Student: The target is the UPF0250 protein SAMN02745752_02316 from Gammaproteobacteria, or possibly one domain of it. Its site consists mostly of strands and neighbouring loops.

Target sequence: MQKPEANKQADQQNQSAATATSCAAENPPRIEFPCEYPIKVMGAAAPDFKACILDVLVQAETEYLHETVTVVDSKNGRFQSVRITIQAQSADHLSQLHEALRATGRVQMVL

Starting minibinder, 83 residues: GNFFFFHFFFFFFFFHGGSNKEKADRILNFLIAQFPEEKDKLEKFKKNFRDDQISPLKSLLRILAKRSEGPQPDFLDLLIKEV

The two are predicted to dock like this:
Amino acid sequence: MQKPEANKQADQQNQSAATATSCAAENPPRIEFPCEYPIKVMGAAAPDFKACILDVLVQAETEYLHETVTVVDSKNGRFQSVRITIQAQSADHLSQLHEALRATGRVQMVL
Amino acid sequence: GNFFFFHFFFFFFFFHGGSNKEKADRILNFLIAQFPEEKDKLEKFKKNFRDDQISPLKSLLRILAKRSEGPQPDFLDLLIKEV
Repeated sequence: MQKPEANKQADQQNQSAATATSCAAENPPRIEFPCEYPIKVMGAAAPDFKACILDVLVQAETEYLHETVTVVDSKNGRFQSVRITIQAQSADHLSQLHEALRATGRVQMVL
Repeated sequence: GNFFFFHFFFFFFFFHGGSNKEKADRILNFLIAQFPEEKDKLEKFKKNFRDDQISPLKSLLRILAKRSEGPQPDFLDLLIKEV
């Protein structure tokens, strides 16, 4: 279970924030859209990689929590992961976003 | 389920982030494509994977990183951080 900041989880009160907003941890899933959905987008490192991914989100009409955007570098700096919590609107929305990310040719994997 | 459920659940699980099994499936499919000579072992690992086995998956990633050259070890390092 992942918290966007601060201490988290248990303290956030039962947690209307946690239950209303996170759909990533449930299995089998009971997905209630819209929901906050964390993703990690990995590809070759470049000065514009983060900007490229965020532009894809905007073009795919995907809102995201700006304060959740972080970048993790690989050990030797050849790759980056952009971590983002998005507002997922539907299964079709997530599918279209996945296709848009792949279409850049710059995304190796999304977790 | 089979083919028709596989198509829908594949996209759903992709962004769902769900179980460790779904995460492992995405990673192992990538590894099979990158290390075809290890395909039989990777498929067996994937078939037998359970949700409590993230640590074995990380160990597998470390082993493959030591055996690989070029940019692959660096990408596998990033996967270990994100798993």

How do they meet?

Tutor: All structures and effects on binding here are computed, not measured. Binder helix 5 sets F75, L78 and L79 against a hydrophobic surface around target M42, with polar contacts from its D74 and E82. On helix 2, binder I27 rests on target L111, and binder F30 on target Q108 and M109. A binder loop reaches target Y37. Each mutant is compared with the reference, the best design so far.

Student: What comes of I to K at position 27 with L to F at position 79?

Tutor: Predicted binding is far weaker. Binder K27 loses target L111, while binder F79 trades target M42 for L111 in a shifted pose. Lysine's charge probably suits this nonpolar patch poorly, though either edit could be responsible.

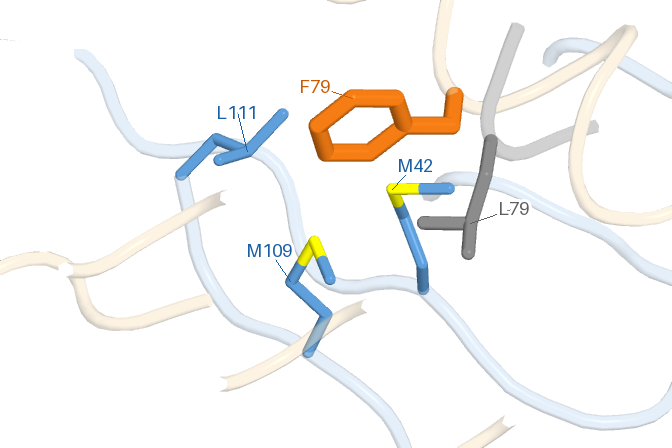
L to F at position 79 is shown with the old side chain gray, the new one orange, and target M42, M109 and L111 blue. These views use one predicted model apiece and draw its polar contacts as dashes; the discussion ignores those that don't recur across predictions.

Student: And F to L at position 30 with E to L at position 82?

Tutor: That is a large predicted loss, and the binder cannot be placed reliably. Binder E82 normally forms salt bridges with target K40 and R83 and a hydrogen bond with target S81. Leucine can do neither, and shrinking binder F30 may add to the cost.

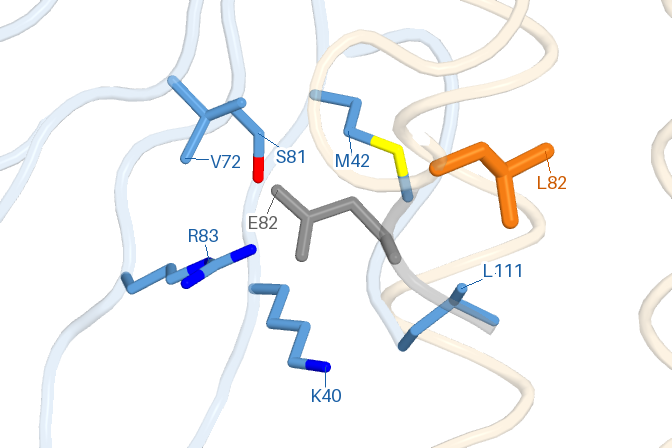
E to L at position 82 is laid onto the reference pose, near target K40, S81 and R83.

Student: What about F to M at position 30 and I to M at position 54?

Tutor: The pair is predicted to be tolerated, with no real gain, so the reference stays. The pose moves, binder M30 keeps target M109 but not Q108, and binder L79 leaves target M109. Position 54 has no lasting contact either way. An aromatic ring at position 30 seems dispensable.

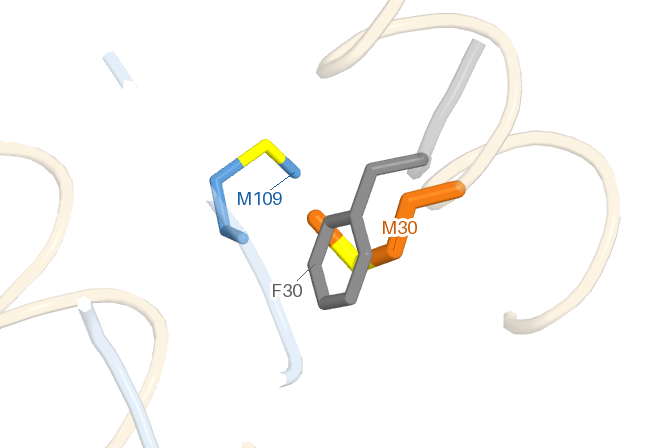
F to M at position 30 appears beside target M109, with the old binder laid onto the new pose.

Student: How do F to P at position 15 and G to S at position 18 fare?

Tutor: They are expected to enhance affinity, and both enter the reference. Binder P15 gives up a faint contact with target Y37, but binder S18 now hydrogen-bonds to Y37 through both backbone and side chain. This plausibly outweighs what helix 5 loses at target V72 and G77 as the pose adjusts. Proline may also help by stiffening the loop.

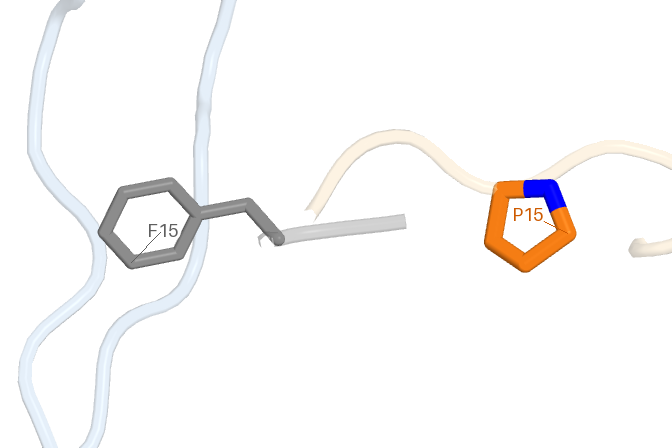
F to P at position 15 is shown with the old binder laid onto the new pose and no target residue near enough to draw.

Student: What happens with I to H at position 27 and G to V at position 70?

Tutor: This mutant underperforms badly in silico. In the reference, binder I27 lies against target M109 and L111, and the backbone of binder G70 hydrogen-bonds to target R78. Those contacts vanish as the binder shifts, along with its S18 bonds. Histidine may be too polar, or valine too restrictive for the loop.

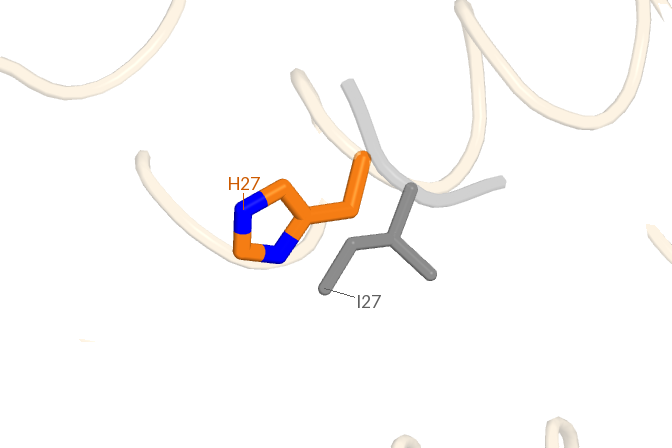
I to H at position 27 is shown with the old binder laid onto the new pose and no target residue in drawing range.

Student: And F to Y at position 75 with E to Y at position 82?

Tutor: These are predicted to be very damaging, and no trustworthy pose emerges. Binder F75 normally nestles against target M42, F79 and Q108, where an added hydroxyl may fit poorly. Tyrosine at position 82 also removes the charge behind the salt bridges.

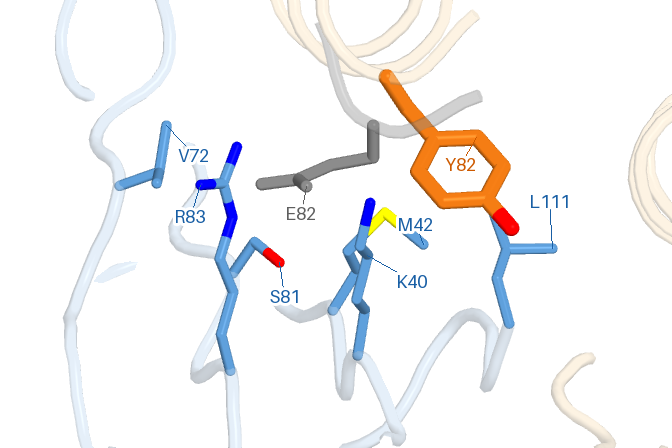
E to Y at position 82 is overlaid on the reference pose, beside target K40, M42, S81 and R83.

Student: What do F to M at position 14 and I to M at position 27 do?

Tutor: They are expected to reduce affinity. Binder M14 gains target P29 and binder M27 retains target M109 and L111, while binder F30 loses target Q108. Such small differences do not clearly explain the result.

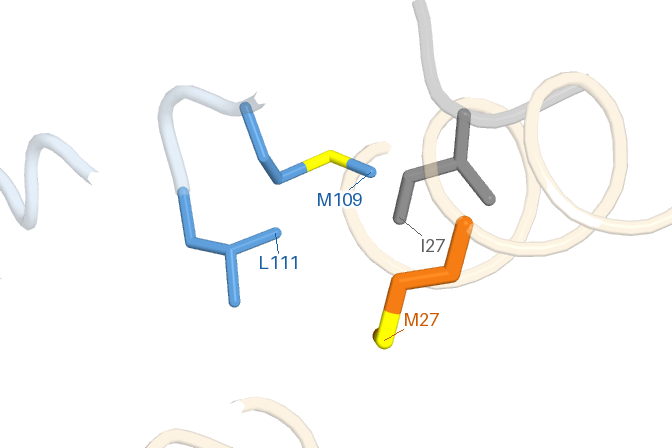
I to M at position 27 is drawn with target M109 and L111.

Student: How about F to Y at position 14 with I to V at position 27?

Tutor: Predicted binding is about the same, and neither edit is kept. Binder Y14 grazes target E36, and binder V27 only brushes target M109 and L111. Valine, nonpolar and branched like isoleucine, may preserve enough of its shape.

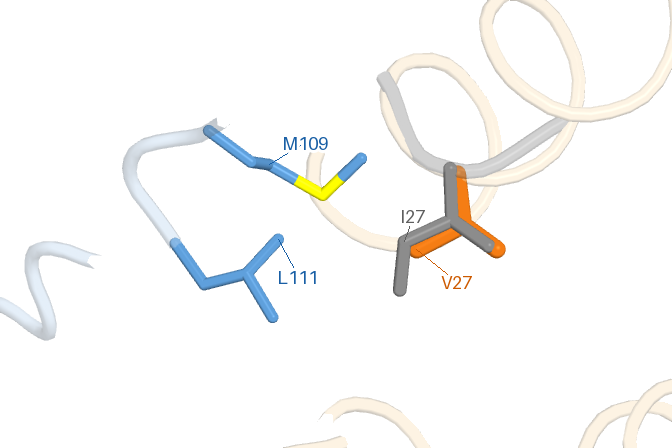
I to V at position 27 appears with target M109 and L111, the old binder laid onto the new pose.

Student: And F to I at position 14 with I to M at position 27?

Tutor: The result is a predicted loss. Binder I14 settles on target Y37 and binder F9 reaches the target helix around H98. However, binder M27 retains only a slight contact with target L111, and binder S18 and K23 lose their partners. Both mutants carrying M27 underperform, which casts suspicion on it without isolating it.

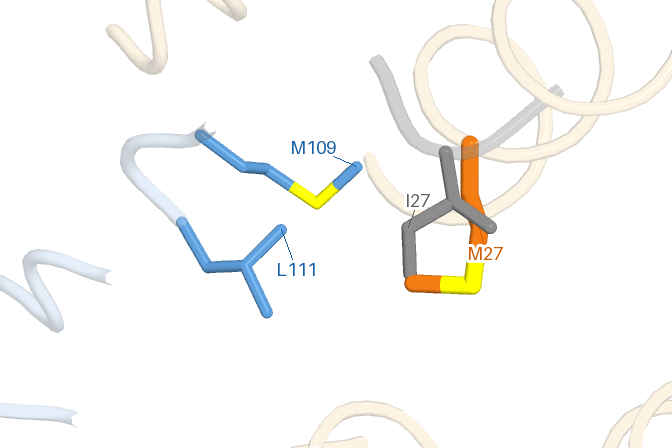
I to M at position 27 is seen next to target M109 and L111.

Student: What follows from K to L at position 81 and V to L at position 83?

Tutor: This mutant outperforms in silico and becomes the reference. Binder L81 exchanges lysine's hydrogen bond to the backbone of target D73 for light contact with target V72 and R83. Binder L83 just reaches target L111. These contacts hardly explain the gain, though leucine's preference for helices might steady the end of helix 5.

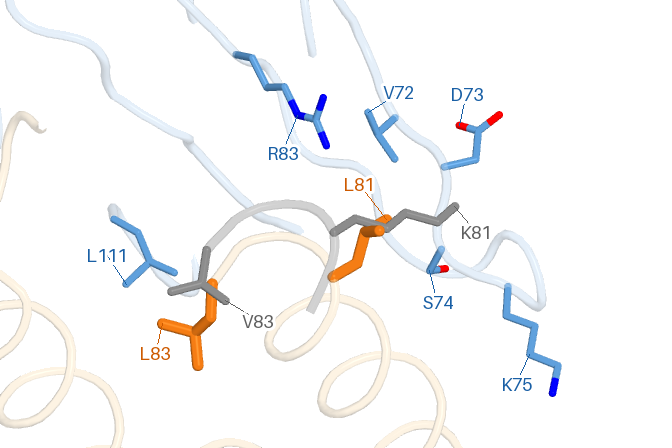
K to L at position 81 and V to L at position 83 are shown with target V72, D73, R83 and L111.

Student: What about G to L at position 17 with R to Q at position 26?

Tutor: Predicted binding is weaker. Binder R26 hydrogen-bonds to the backbone of target V110, which the shorter glutamine does not. Binder L17 skims target I31 and Y37 in an altered pose, and binder S18 and K23 disengage. Either the lost reach or the bulkier loop could be the cause.

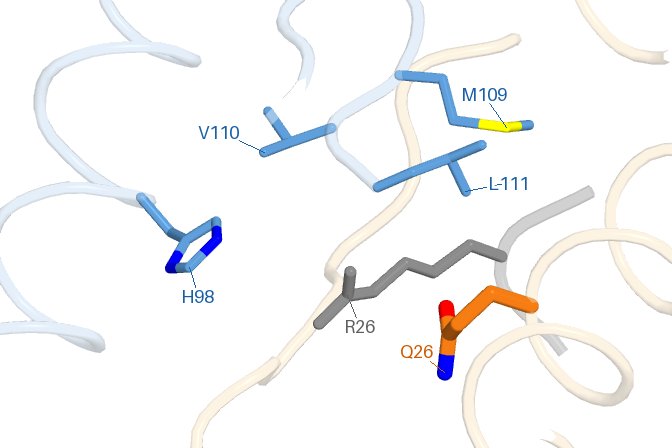
R to Q at position 26 is drawn with target H98, M109, V110 and L111.

Student: And F to Y at position 14 with L to N at position 83?

Tutor: They are expected to reduce affinity sharply. Binder position 14 leaves target E26 and merely grazes I31, and the shift costs binder S18 its backbone bond. Binder N83 still brushes target L111. Since Y14 is tolerated in an earlier mutant, polar asparagine is a reasonable suspect, although the background differs.

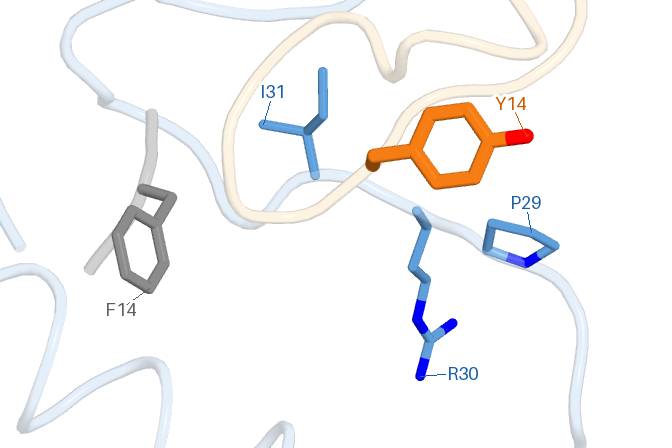
F to Y at position 14 appears near target P29, R30 and I31, with the old binder laid onto the new pose.

Student: How do S to Q at position 18 and F to H at position 75 turn out?

Tutor: They bring a large predicted loss, with no dependable pose to inspect. Glutamine may be too long to reproduce serine's bonds to target Y37, and histidine too polar for the surface at target M42 and F79.

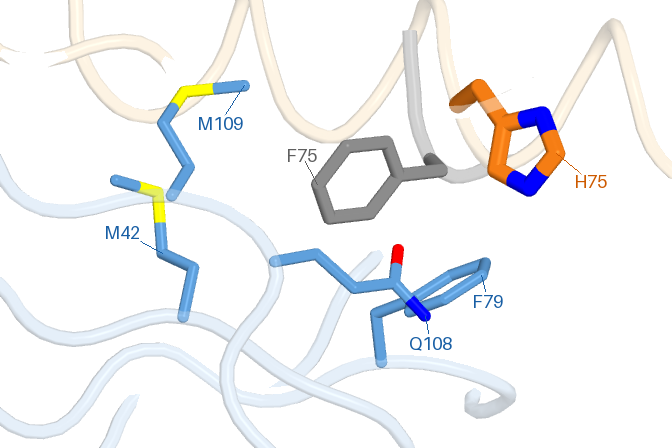
F to H at position 75 is shown with target M42, F79, Q108 and M109.

Student: What of G to E at position 1 and S to M at position 19?

Tutor: The mutant underperforms in silico. Neither new residue holds the target, and binder S19 had only a glancing contact with target A25. The effect may be indirect: as the pose changes, binder S18 releases target Y37 and binder L79 slides from target M109 to L111.

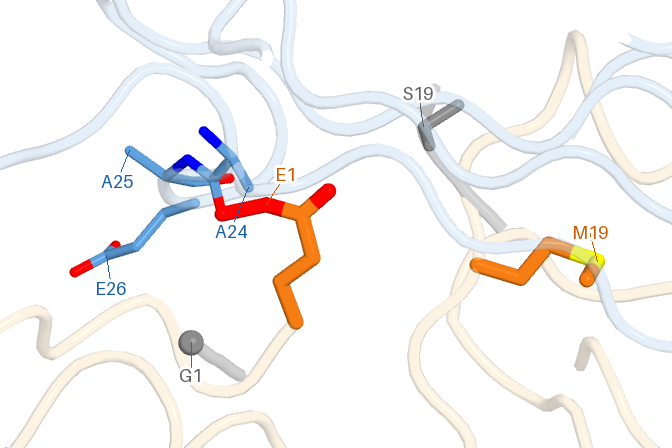
G to E at position 1 and S to M at position 19 appear with target A24, A25 and E26, the old binder laid onto the new pose.

Student: And H to L at position 16 with L to I at position 79?

Tutor: These are predicted to be tolerated, and the reference is unchanged. Binder position 16 stays marginal, near target P38. Binder I79 keeps target M109 but loses M42 in a shifted pose, suggesting some latitude there.

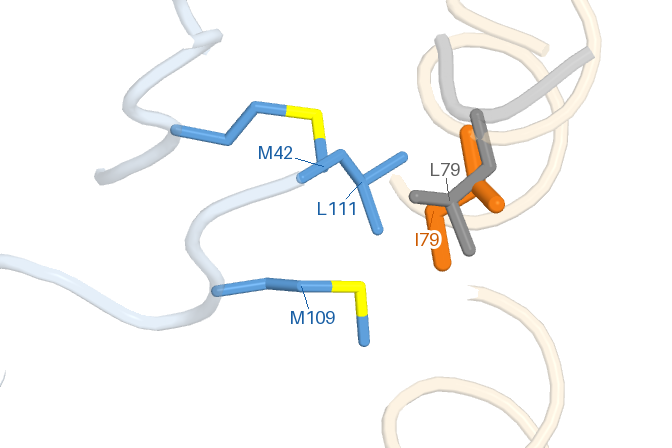
L to I at position 79 is drawn beside target M42, M109 and L111.

Student: What happens with H to I at position 16 and F to K at position 75?

Tutor: Predicted binding is much weaker. Binder K75 keeps target F79 and hydrogen-bonds to target Q108, but loses M42. Binder I16 leans on target Y37 while binder S18 and K23 come away. The new bond apparently cannot repay those losses.

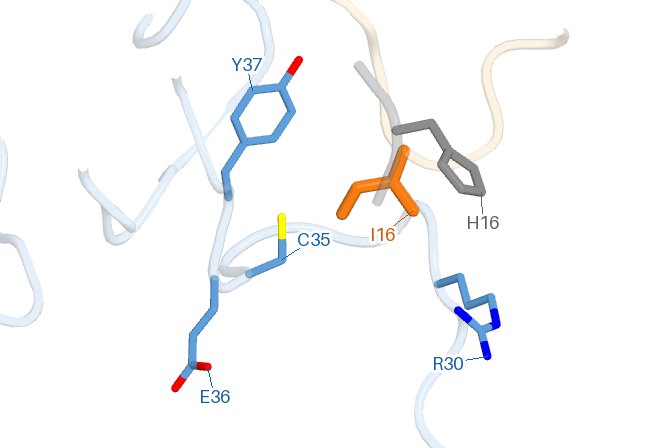
H to I at position 16 appears near target R30, C35, E36 and Y37, with the old binder laid onto the new pose.

Student: And F to K at position 14 with F to H at position 75?

Tutor: The pair is predicted to be severely damaging. Binder H75 also hydrogen-bonds to target Q108 and loses M42, again suggesting that nonpolar coverage matters more. In the shifted pose, binder K14 leaves target E26 and binder S18 loses its side-chain bond, so the blame may be shared.

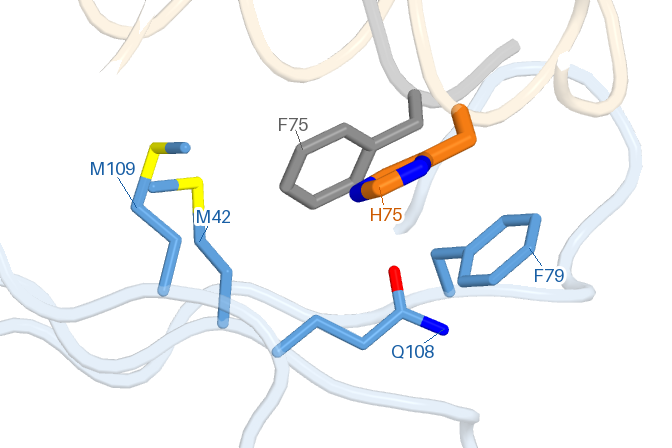
F to H at position 75 is seen among target M42, F79, Q108 and M109.

Student: Which design is best overall?

Tutor: It carries F to P at position 15, G to S at position 18, K to L at position 81 and V to L at position 83. Its predicted binding is far stronger than the starting design's, and its interface is modelled with confidence.

Final sequence: GNFFFFHFFFFFFFPHGSSNKEKADRILNFLIAQFPEEKDKLEKFKKNFRDDQISPLKSLLRILAKRSEGPQPDFLDLLILEL

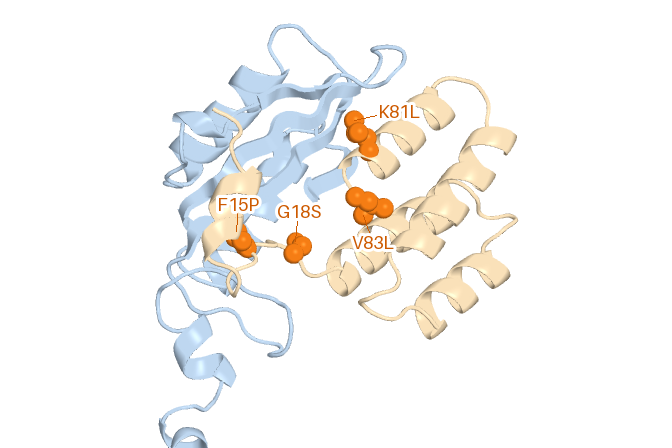
The final complex shows the target in pale blue and the binder in pale orange, with side chains that differ from the start as orange spheres.

Student: So what does this target want from a binder?

Tutor: The predictions favor a helix with a nonpolar centre and acidic flanks. Binder F75, L78 and L79 cover the surface around target M42. Binder D74 hydrogen-bonds to the target loop from S74 to R78, and binder E82 pairs with target K40 and R83. The case for binder D74 and L78 rests on contacts alone, since neither is edited.

Beside target M109 and L111, they favor a branched nonpolar residue at binder position 27 and phenylalanine or methionine at 30, with binder K23 and R26 alongside. They also favor binder S18 bonded to target Y37, accompanied by P15, and leucines at binder positions 81 and 83.

Because the edits come in pairs, individual blame is an inference. Still, the predictions argue against polar or charged residues at binder positions 27 and 75, removing the acid at 82, and loop edits that pull binder S18 off target Y37.